# Side-chain swaps in a minibinder for RNA polymerase subunit sigma-24

A lone tryptophan, set among leucines and charged side chains, marked the largely helical site on RNA polymerase subunit sigma-24 where a 75-residue minibinder was modelled. Structures and outcomes alike were computed, so every verdict below rests on a prediction and none on a measurement.

Target sequence: MKEDRTGPGTVEFEEFARATGQRLYRAAMLLTGDHHLAEDLTQATYARLFASWRRVRRTDHPVAYARTALFNEFMSHKRLRRNSERPVDVLPEEPVDSPGSDERLDLMAALAHLSPADRLILVCRYWEDRSVTQTAGELSLTEATVRSRSRRALARLRHHLEKEDHDALR

Starting binder: MTDDEVFFRLMRVGYIMHFEKQVKVAEAAGDDEEVKRIKELQAEVLEHIKNAKNLKELRKKLKKVIKENPQYFDQ

Modelled complex:
Amino acid sequence: MKEDRTGPGTVEFEEFARATGQRLYRAAMLLTGDHHLAEDLTQATYARLFASWRRVRRTDHPVAYARTALFNEFMSHKRLRRNSERPVDVLPEEPVDSPGSDERLDLMAALAHLSPADRLILVCRYWEDRSVTQTAGELSLTEATVRSRSRRALARLRHHLEKEDHDALR
Amino acid sequence: MTDDEVFFRLMRVGYIMHFEKQVKVAEAAGDDEEVKRIKELQAEVLEHIKNAKNLKELRKKLKKVIKENPQYFDQ
């Protein structure tokens, strides 16, 4: 009798998903700016992670792997969205006058100019409040690289946010 | 614009989206008291971000909020 049939990996995956769910969803919201798309993206990402769980669980940084998988799913979803577009009758989104709706749109537009790697660094460092050391370990980068890319990413984000503010005044 | 201003904008947007998901879940469950609690917490967090003079002060205030409300933040 072998215990392999019991599937301890399934229980481990469910625990991983619970522990990371809000974190992945927040990253998905940063990428998409839309609750519906973020939920779809998160679900699709977990489906891929589950299908590859034996490989994912053996990596040094499963959370970092999950963030990369989320981004790759976003890039795939972005191509699919352009071909099959969202339904015309998409359910009503939050009102335009929701807190921070304009600021959110400006931020997402500015973030679209950053590389995927730099965007992930910003998520780790500033949305998840991870230290330089924690970010380096999670993304398999050196601390020096995290510091330099964080600085560059913030400078690029500032540049594009300032352009957005300038254009709004026209 | 300063680095701090960029950072605070990132945090504001991040927390707005964080709490909006929780509100939607509570609304779907019909839990009006939970919706009220989440919106009050969101307002408190956003007020701290709005009024923070620097990152050190903001982190201190948010750490207290998270400690008092762990169920609404990632463990």

Each mutant was built from, and compared with, the parent sequence, meaning the best binder up to that point.

## Mutant 1: L10V and I16V

In the binder's first helix, Leu10 lay against the target's Leu107, Trp127 and Leu157, and Ile16 against its Pro99. The predicted verdict on shortening both to valine was neutral for binding. Val10 kept only Leu107 and Val16 grazed Pro99, but binder Met11 now met Trp127, which may have compensated. Neither swap was kept.

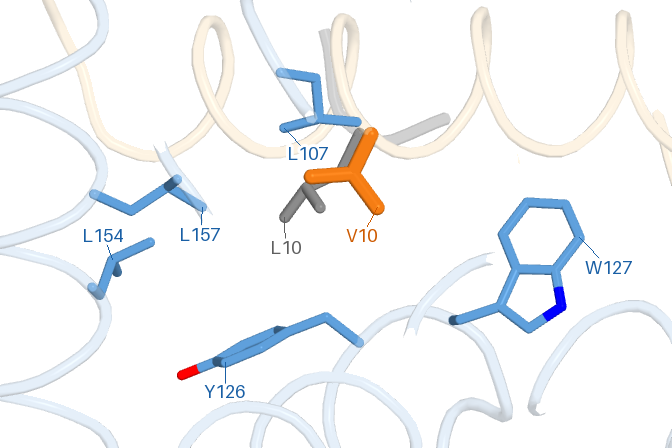
L10V, with the old side chain in gray, the new one in orange and target residues, including Leu107, Trp127 and Leu157, in blue. In every panel, a dashed line is a polar contact in that particular model; some don't hold up in repeat predictions, and the text doesn't count them.

## Mutant 2: R9L, E20G and D74E

Binder Arg9 formed salt bridges with target Glu103 and Asp165, binder Glu20 bonded to target His35 and Arg104, and binder Asp74 rested on target Gln22 and Arg23. Modelling suggested that these swaps greatly loosened binding, and they were dropped. No reliable placement emerged. Lost salt bridges and a helix-weakening glycine were plausible causes, though no swap could be singled out.

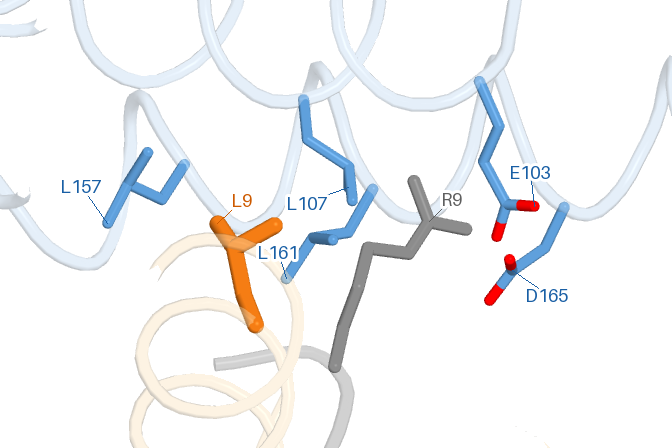
R9L beside target Glu103, Leu161 and Asp165.

## Mutant 3: M1Y and E20N

Binder Met1 lay along target Arg158, Leu161 and Glu162, while binder Glu20 paired with target Arg104. Predicted binding with M1Y and E20N worsened sharply, so the parent sequence stood. The complex was too uncertain to read, but as in mutant 2, removing the charge opposite Arg104 may have contributed.

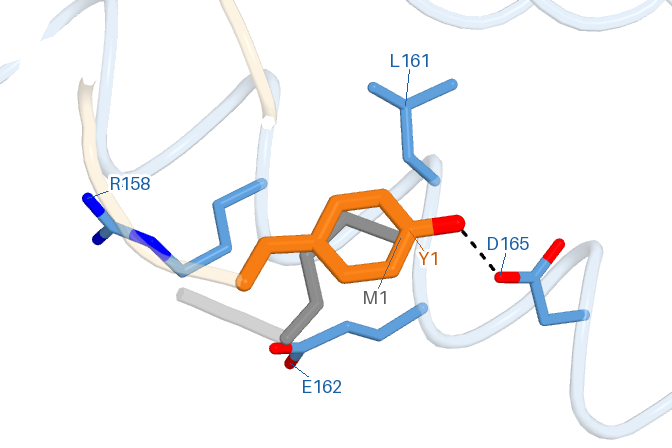
M1Y beside target Arg158, Leu161, Glu162 and Asp165.

## Mutant 4: M1Y and R59K

The same Met1 swap was combined with one at Arg59, in the binder's third helix, which bridged to target Asp129 near the like-charged Arg125. Where both were made, computed affinity slipped, and neither was retained. Lys59 preserved the bridge, and Tyr1 kept methionine's contacts while adding a hydrogen bond to target Asp165. The contacts did not explain the loss.

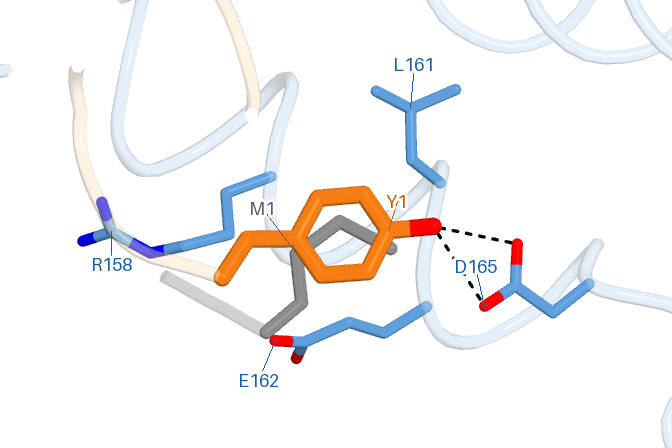
M1Y and the target's Arg158, Leu161, Glu162 and Asp165.

## Mutant 5: V6K and K21H

Binder Val6 nestled against target Leu154, Leu157 and Arg158, and binder Lys21 leaned on target Tyr25. Following these swaps, the binder was expected to bind far less tightly and was set aside. Its position could not be trusted. Lysine probably suited the leucines and the neighbouring positive charge poorly, although K21H may have shared the blame.

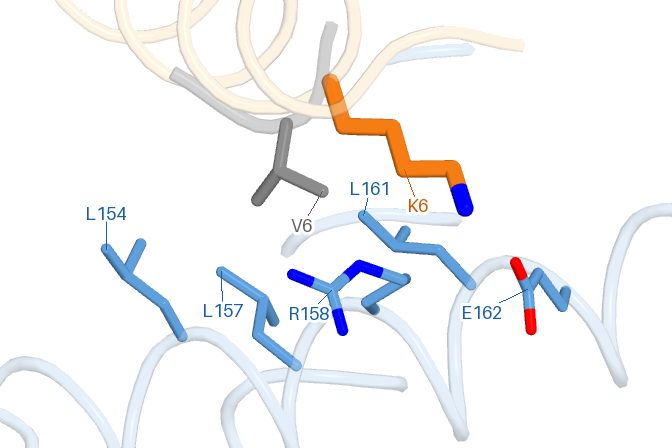
V6K laid onto the earlier design's pose, near target Leu154, Leu157 and Arg158.

## Mutant 6: Q22L

The binder's Gln22, in its first helix, only brushed the target's own Gln22. Q22L was predicted to be neutral for binding and was not adopted. Leucine made the same glancing contact, which probably left little to gain or lose in this parent sequence.

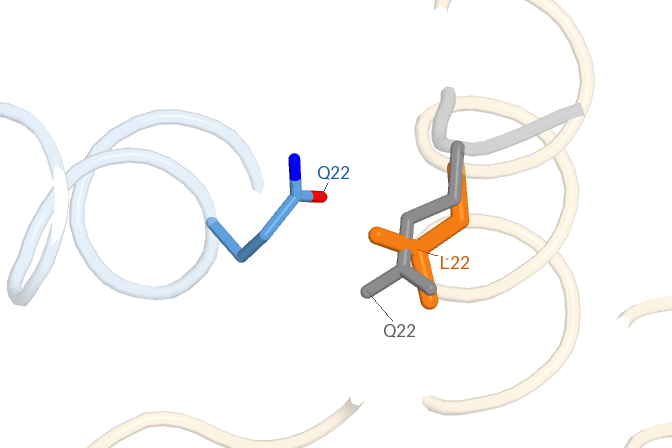
The binder's Q22L opposite target Gln22.

## Mutant 7: M1Y

Binder Met1, whose backbone hydrogen-bonded to target Arg158 and Glu162, was now swapped alone. The computed verdict was destabilizing for binding, and methionine stayed. Tyrosine again kept those bonds and added one to target Asp165, leaving the loss unexplained. M1Y could thus account for mutant 4, while the steeper fall of mutant 3 pointed to an added cost from E20N.

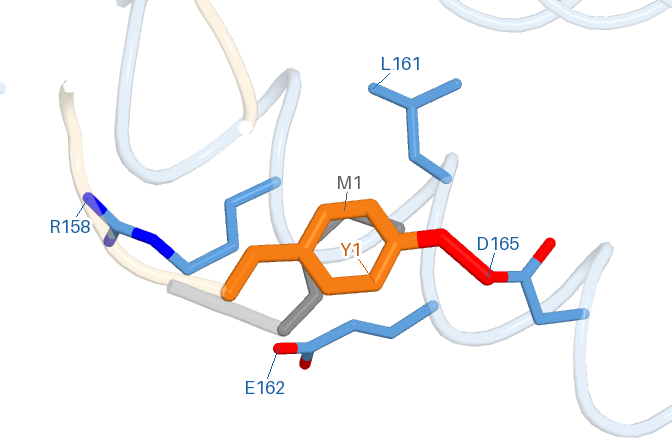
M1Y near target Arg158, Leu161, Glu162 and Asp165.

## Mutant 8: T2D, M17H and K24T

Binder Thr2 skimmed target Arg158, binder Met17 sat among target Met29, Leu30, Arg104 and Met108, and binder Lys24 touched target His35. The modelled complex suggested that the swaps loosened binding, and they were discarded. Asp2 remained marginal and Thr24 lost steady contact. His17 hydrogen-bonded to Arg104 but gave up Leu30 and Met108, so poorer hydrophobic packing was one possible cause.

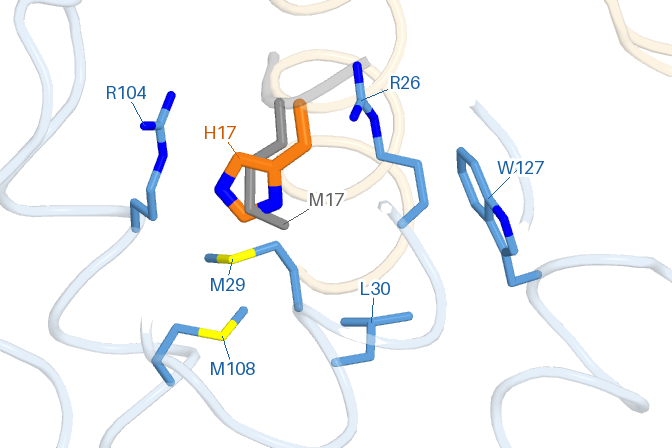
M17H among target Met29, Leu30, Arg104 and Met108.

## Mutant 9: M17K and D74F

Binder Met17 occupied that largely nonpolar patch, while Asp74, in the binder's tail, hydrogen-bonded to the backbone of target Arg23. Predicted binding with M17K and D74F worsened greatly, leaving the parent sequence unchanged. No dependable pose was found. Burying a charge at position 17 or losing the polar side chain at 74 could each have been responsible.

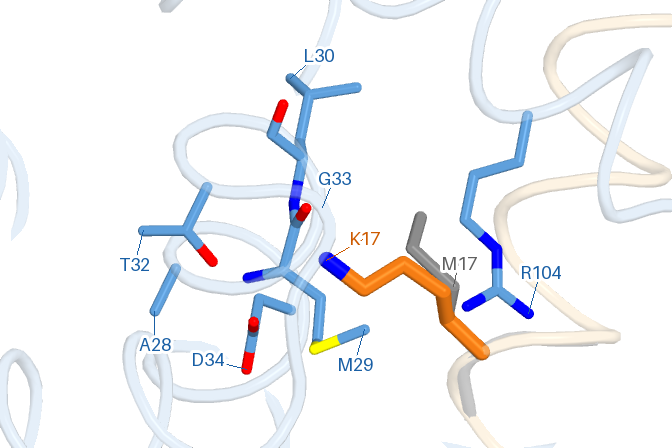
M17K laid onto the earlier design's pose, near target Met29, Leu30 and Arg104.

## Mutant 10: L55Q and D74N

Leu55, in the binder's third helix, had no lasting contact with the target, whereas binder Asp74 lay on target Gln22 and Arg23. With both swaps made, predicted affinity climbed, and this mutant became the parent sequence. Gln55 just reached target Tyr126, and Asn74 skimmed the target from Arg18 to Arg23. Elsewhere, binder His18 gained a hydrogen bond to target Arg26 and the two Gln22 residues packed together, although binder Lys24 left target His35. The benefit may have come from this resettling, and neither swap could be credited alone.

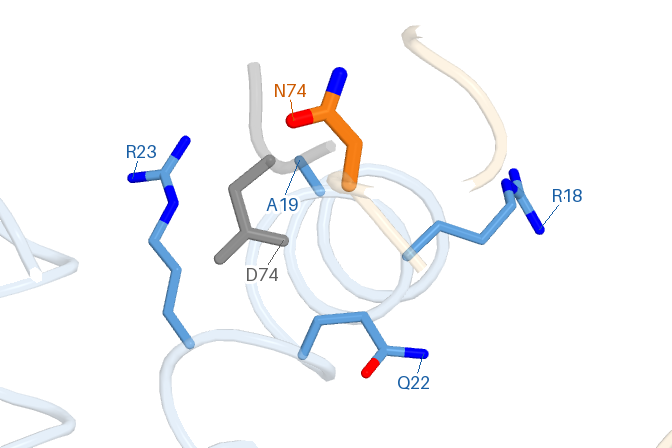
D74N beside target Arg18, Ala19, Gln22 and Arg23.

## Mutant 11: R59E

Binder Arg59 now hydrogen-bonded to the backbone of target Tyr126 as well as bridging to target Asp129. Following R59E, the binder was expected to bind about as tightly as the parent sequence, which was retained. Glu59 lost both bonds and put a like charge near Asp129. The contacts did not explain this tolerance.

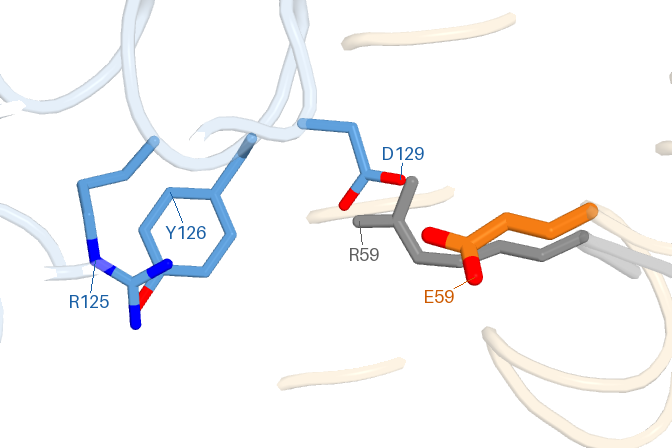
R59E near target Arg125, Tyr126 and Asp129.

## Mutant 12: R12D, H18D and Q22Y

Binder Arg12 formed a salt bridge with target Glu103, binder His18 hydrogen-bonded to target Gln22 and Arg26, and binder Gln22 touched its target namesake. The trio was computed to be highly unfavorable for binding and was dropped. No credible arrangement remained to inspect. Repulsion between Asp12 and Glu103, lost histidine bonds and two helix-weakening aspartates were all possible reasons.

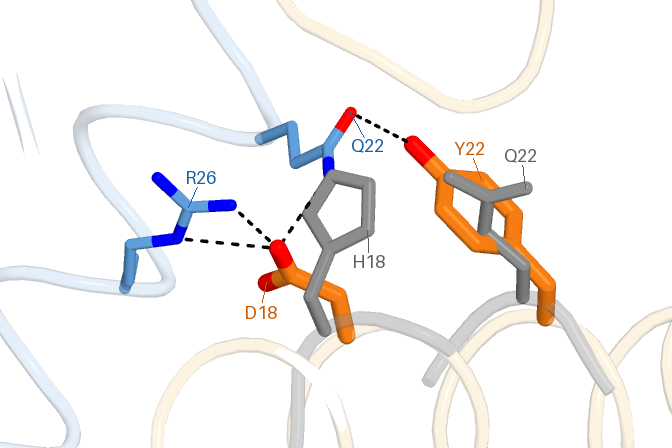
H18D and Q22Y opposite target Gln22 and Arg26.

## Mutant 13: V6S and I16L

Binder Val6 rested on target Leu157 and Arg158, and binder Ile16 hardly reached target Pro99 and Gly100. The predicted verdict was neutral for binding, and neither swap was carried forward. Ser6 touched target Leu154 and hydrogen-bonded to the Arg158 backbone, while Leu16 stayed peripheral. Position 6 apparently accepted a small polar residue.

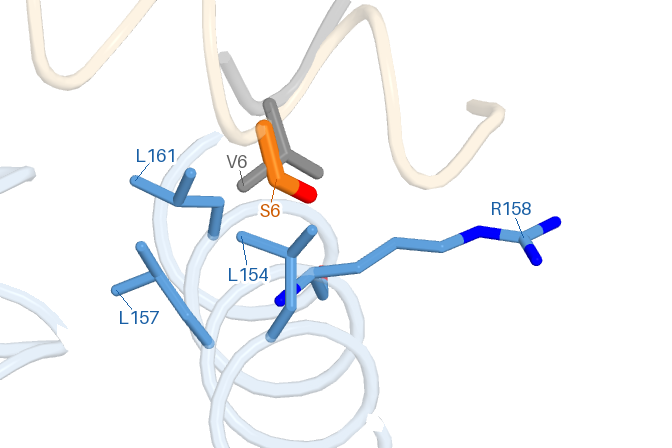
V6S beside target Leu154, Leu157 and Arg158.

## Mutant 14: Q22L

Binder Gln22 had lain against target Gln22 since mutant 10. The modelled complex suggested that Q22L tightened binding, and the mutant became the parent sequence. Leu22 itself made only faint contact, but binder Asn74 gained hydrogen bonds to the backbone of target Arg18, Gln22 and Arg23. Because the same swap had been neutral in mutant 6, its benefit seemed indirect and dependent on the swaps adopted since.

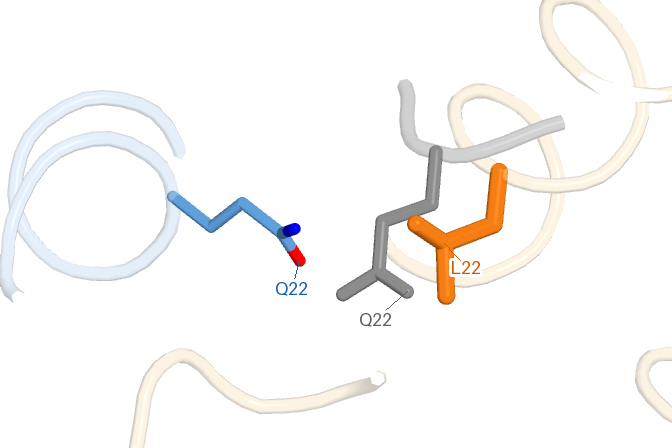
Q22L in the binder, with the target's Gln22.

## Mutant 15: R12N

Binder Arg12 both lay against target Glu103 and paired with its charge. Predicted binding with R12N worsened, so arginine stayed. Asn12 offered only a hydrogen bond to Glu103, and binder Val6 lost contact with target Leu154. A short, neutral amide was probably a poor substitute for the salt bridge.

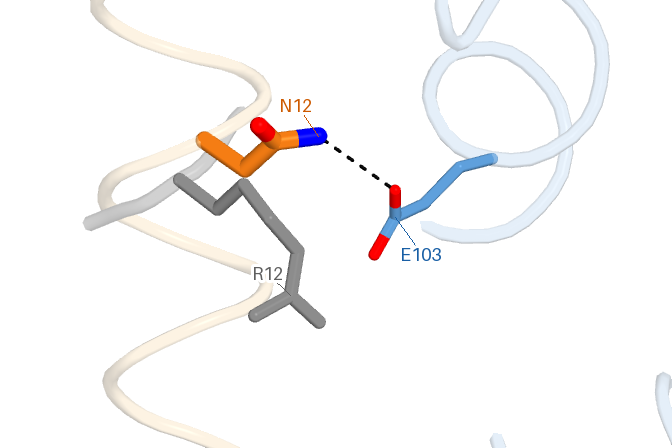
R12N opposite target Glu103.

## Mutant 16: V6A, F8L and K21Q

Binder Val6 touched target Leu154, Leu157 and Arg158, binder Phe8 had no consistent target partner, and binder Lys21 lay on target Tyr25 while bridging to target Glu39. Where these swaps were made, computed affinity climbed, and all three were kept. Ala6 retained only Arg158, Leu8 stayed off the interface, and Gln21 kept Tyr25 without the bridge. Binder Phe7 gained target Leu154 and binder Gln55 settled on target Tyr126, while binder Asn74 lost several contacts. The smaller alanine may have let the helix seat differently, but no swap was tested alone.

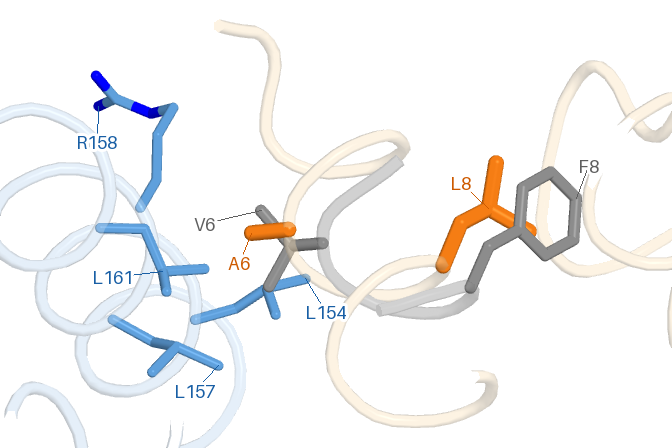
V6A and F8L near target Leu154, Leu157, Arg158 and Leu161.

## The resulting design

Mutant 16 was the best overall and was predicted to bind far better than the starting binder. It carried V6A, F8L, K21Q, Q22L, L55Q and D74N.

Final binder: MTDDEAFLRLMRVGYIMHFEQLVKVAEAAGDDEEVKRIKELQAEVLEHIKNAKNQKELRKKLKKVIKENPQYFNQ

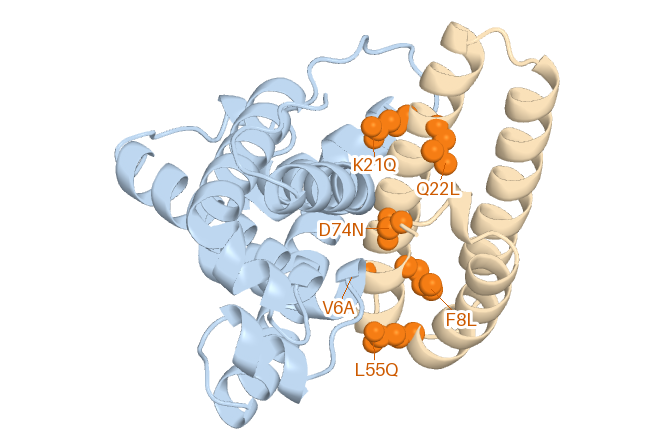
The final complex, with the target in pale blue, the binder in pale orange and side chains that differ from the start as orange spheres.

## What the predictions favored

The binder's first helix carried most of the interface. The predictions favored a nonpolar face there: Phe7 on target Tyr126 and Leu154, Leu10 and Val13 on target Leu107, Met11 and Tyr15 on target Trp127, and Met17 on target Met29. Complementary polar residues bordered it, with binder Asp3, Arg9, Arg12, His18 and Glu20 meeting target Arg158, Asp165, Glu103, Arg26 and Arg104, respectively. Of these, only Arg12 was swapped alone.

The predictions also favored methionine over tyrosine at binder position 1, a small side chain at 6, and leucine at 22 once Gln55 and Asn74 were present. Positions 16 and 59 appeared tolerant. They argued against removing the charge at 12 and, less directly, against removing those at 9 and 20 or placing lysine in the nonpolar patches at 6 and 17.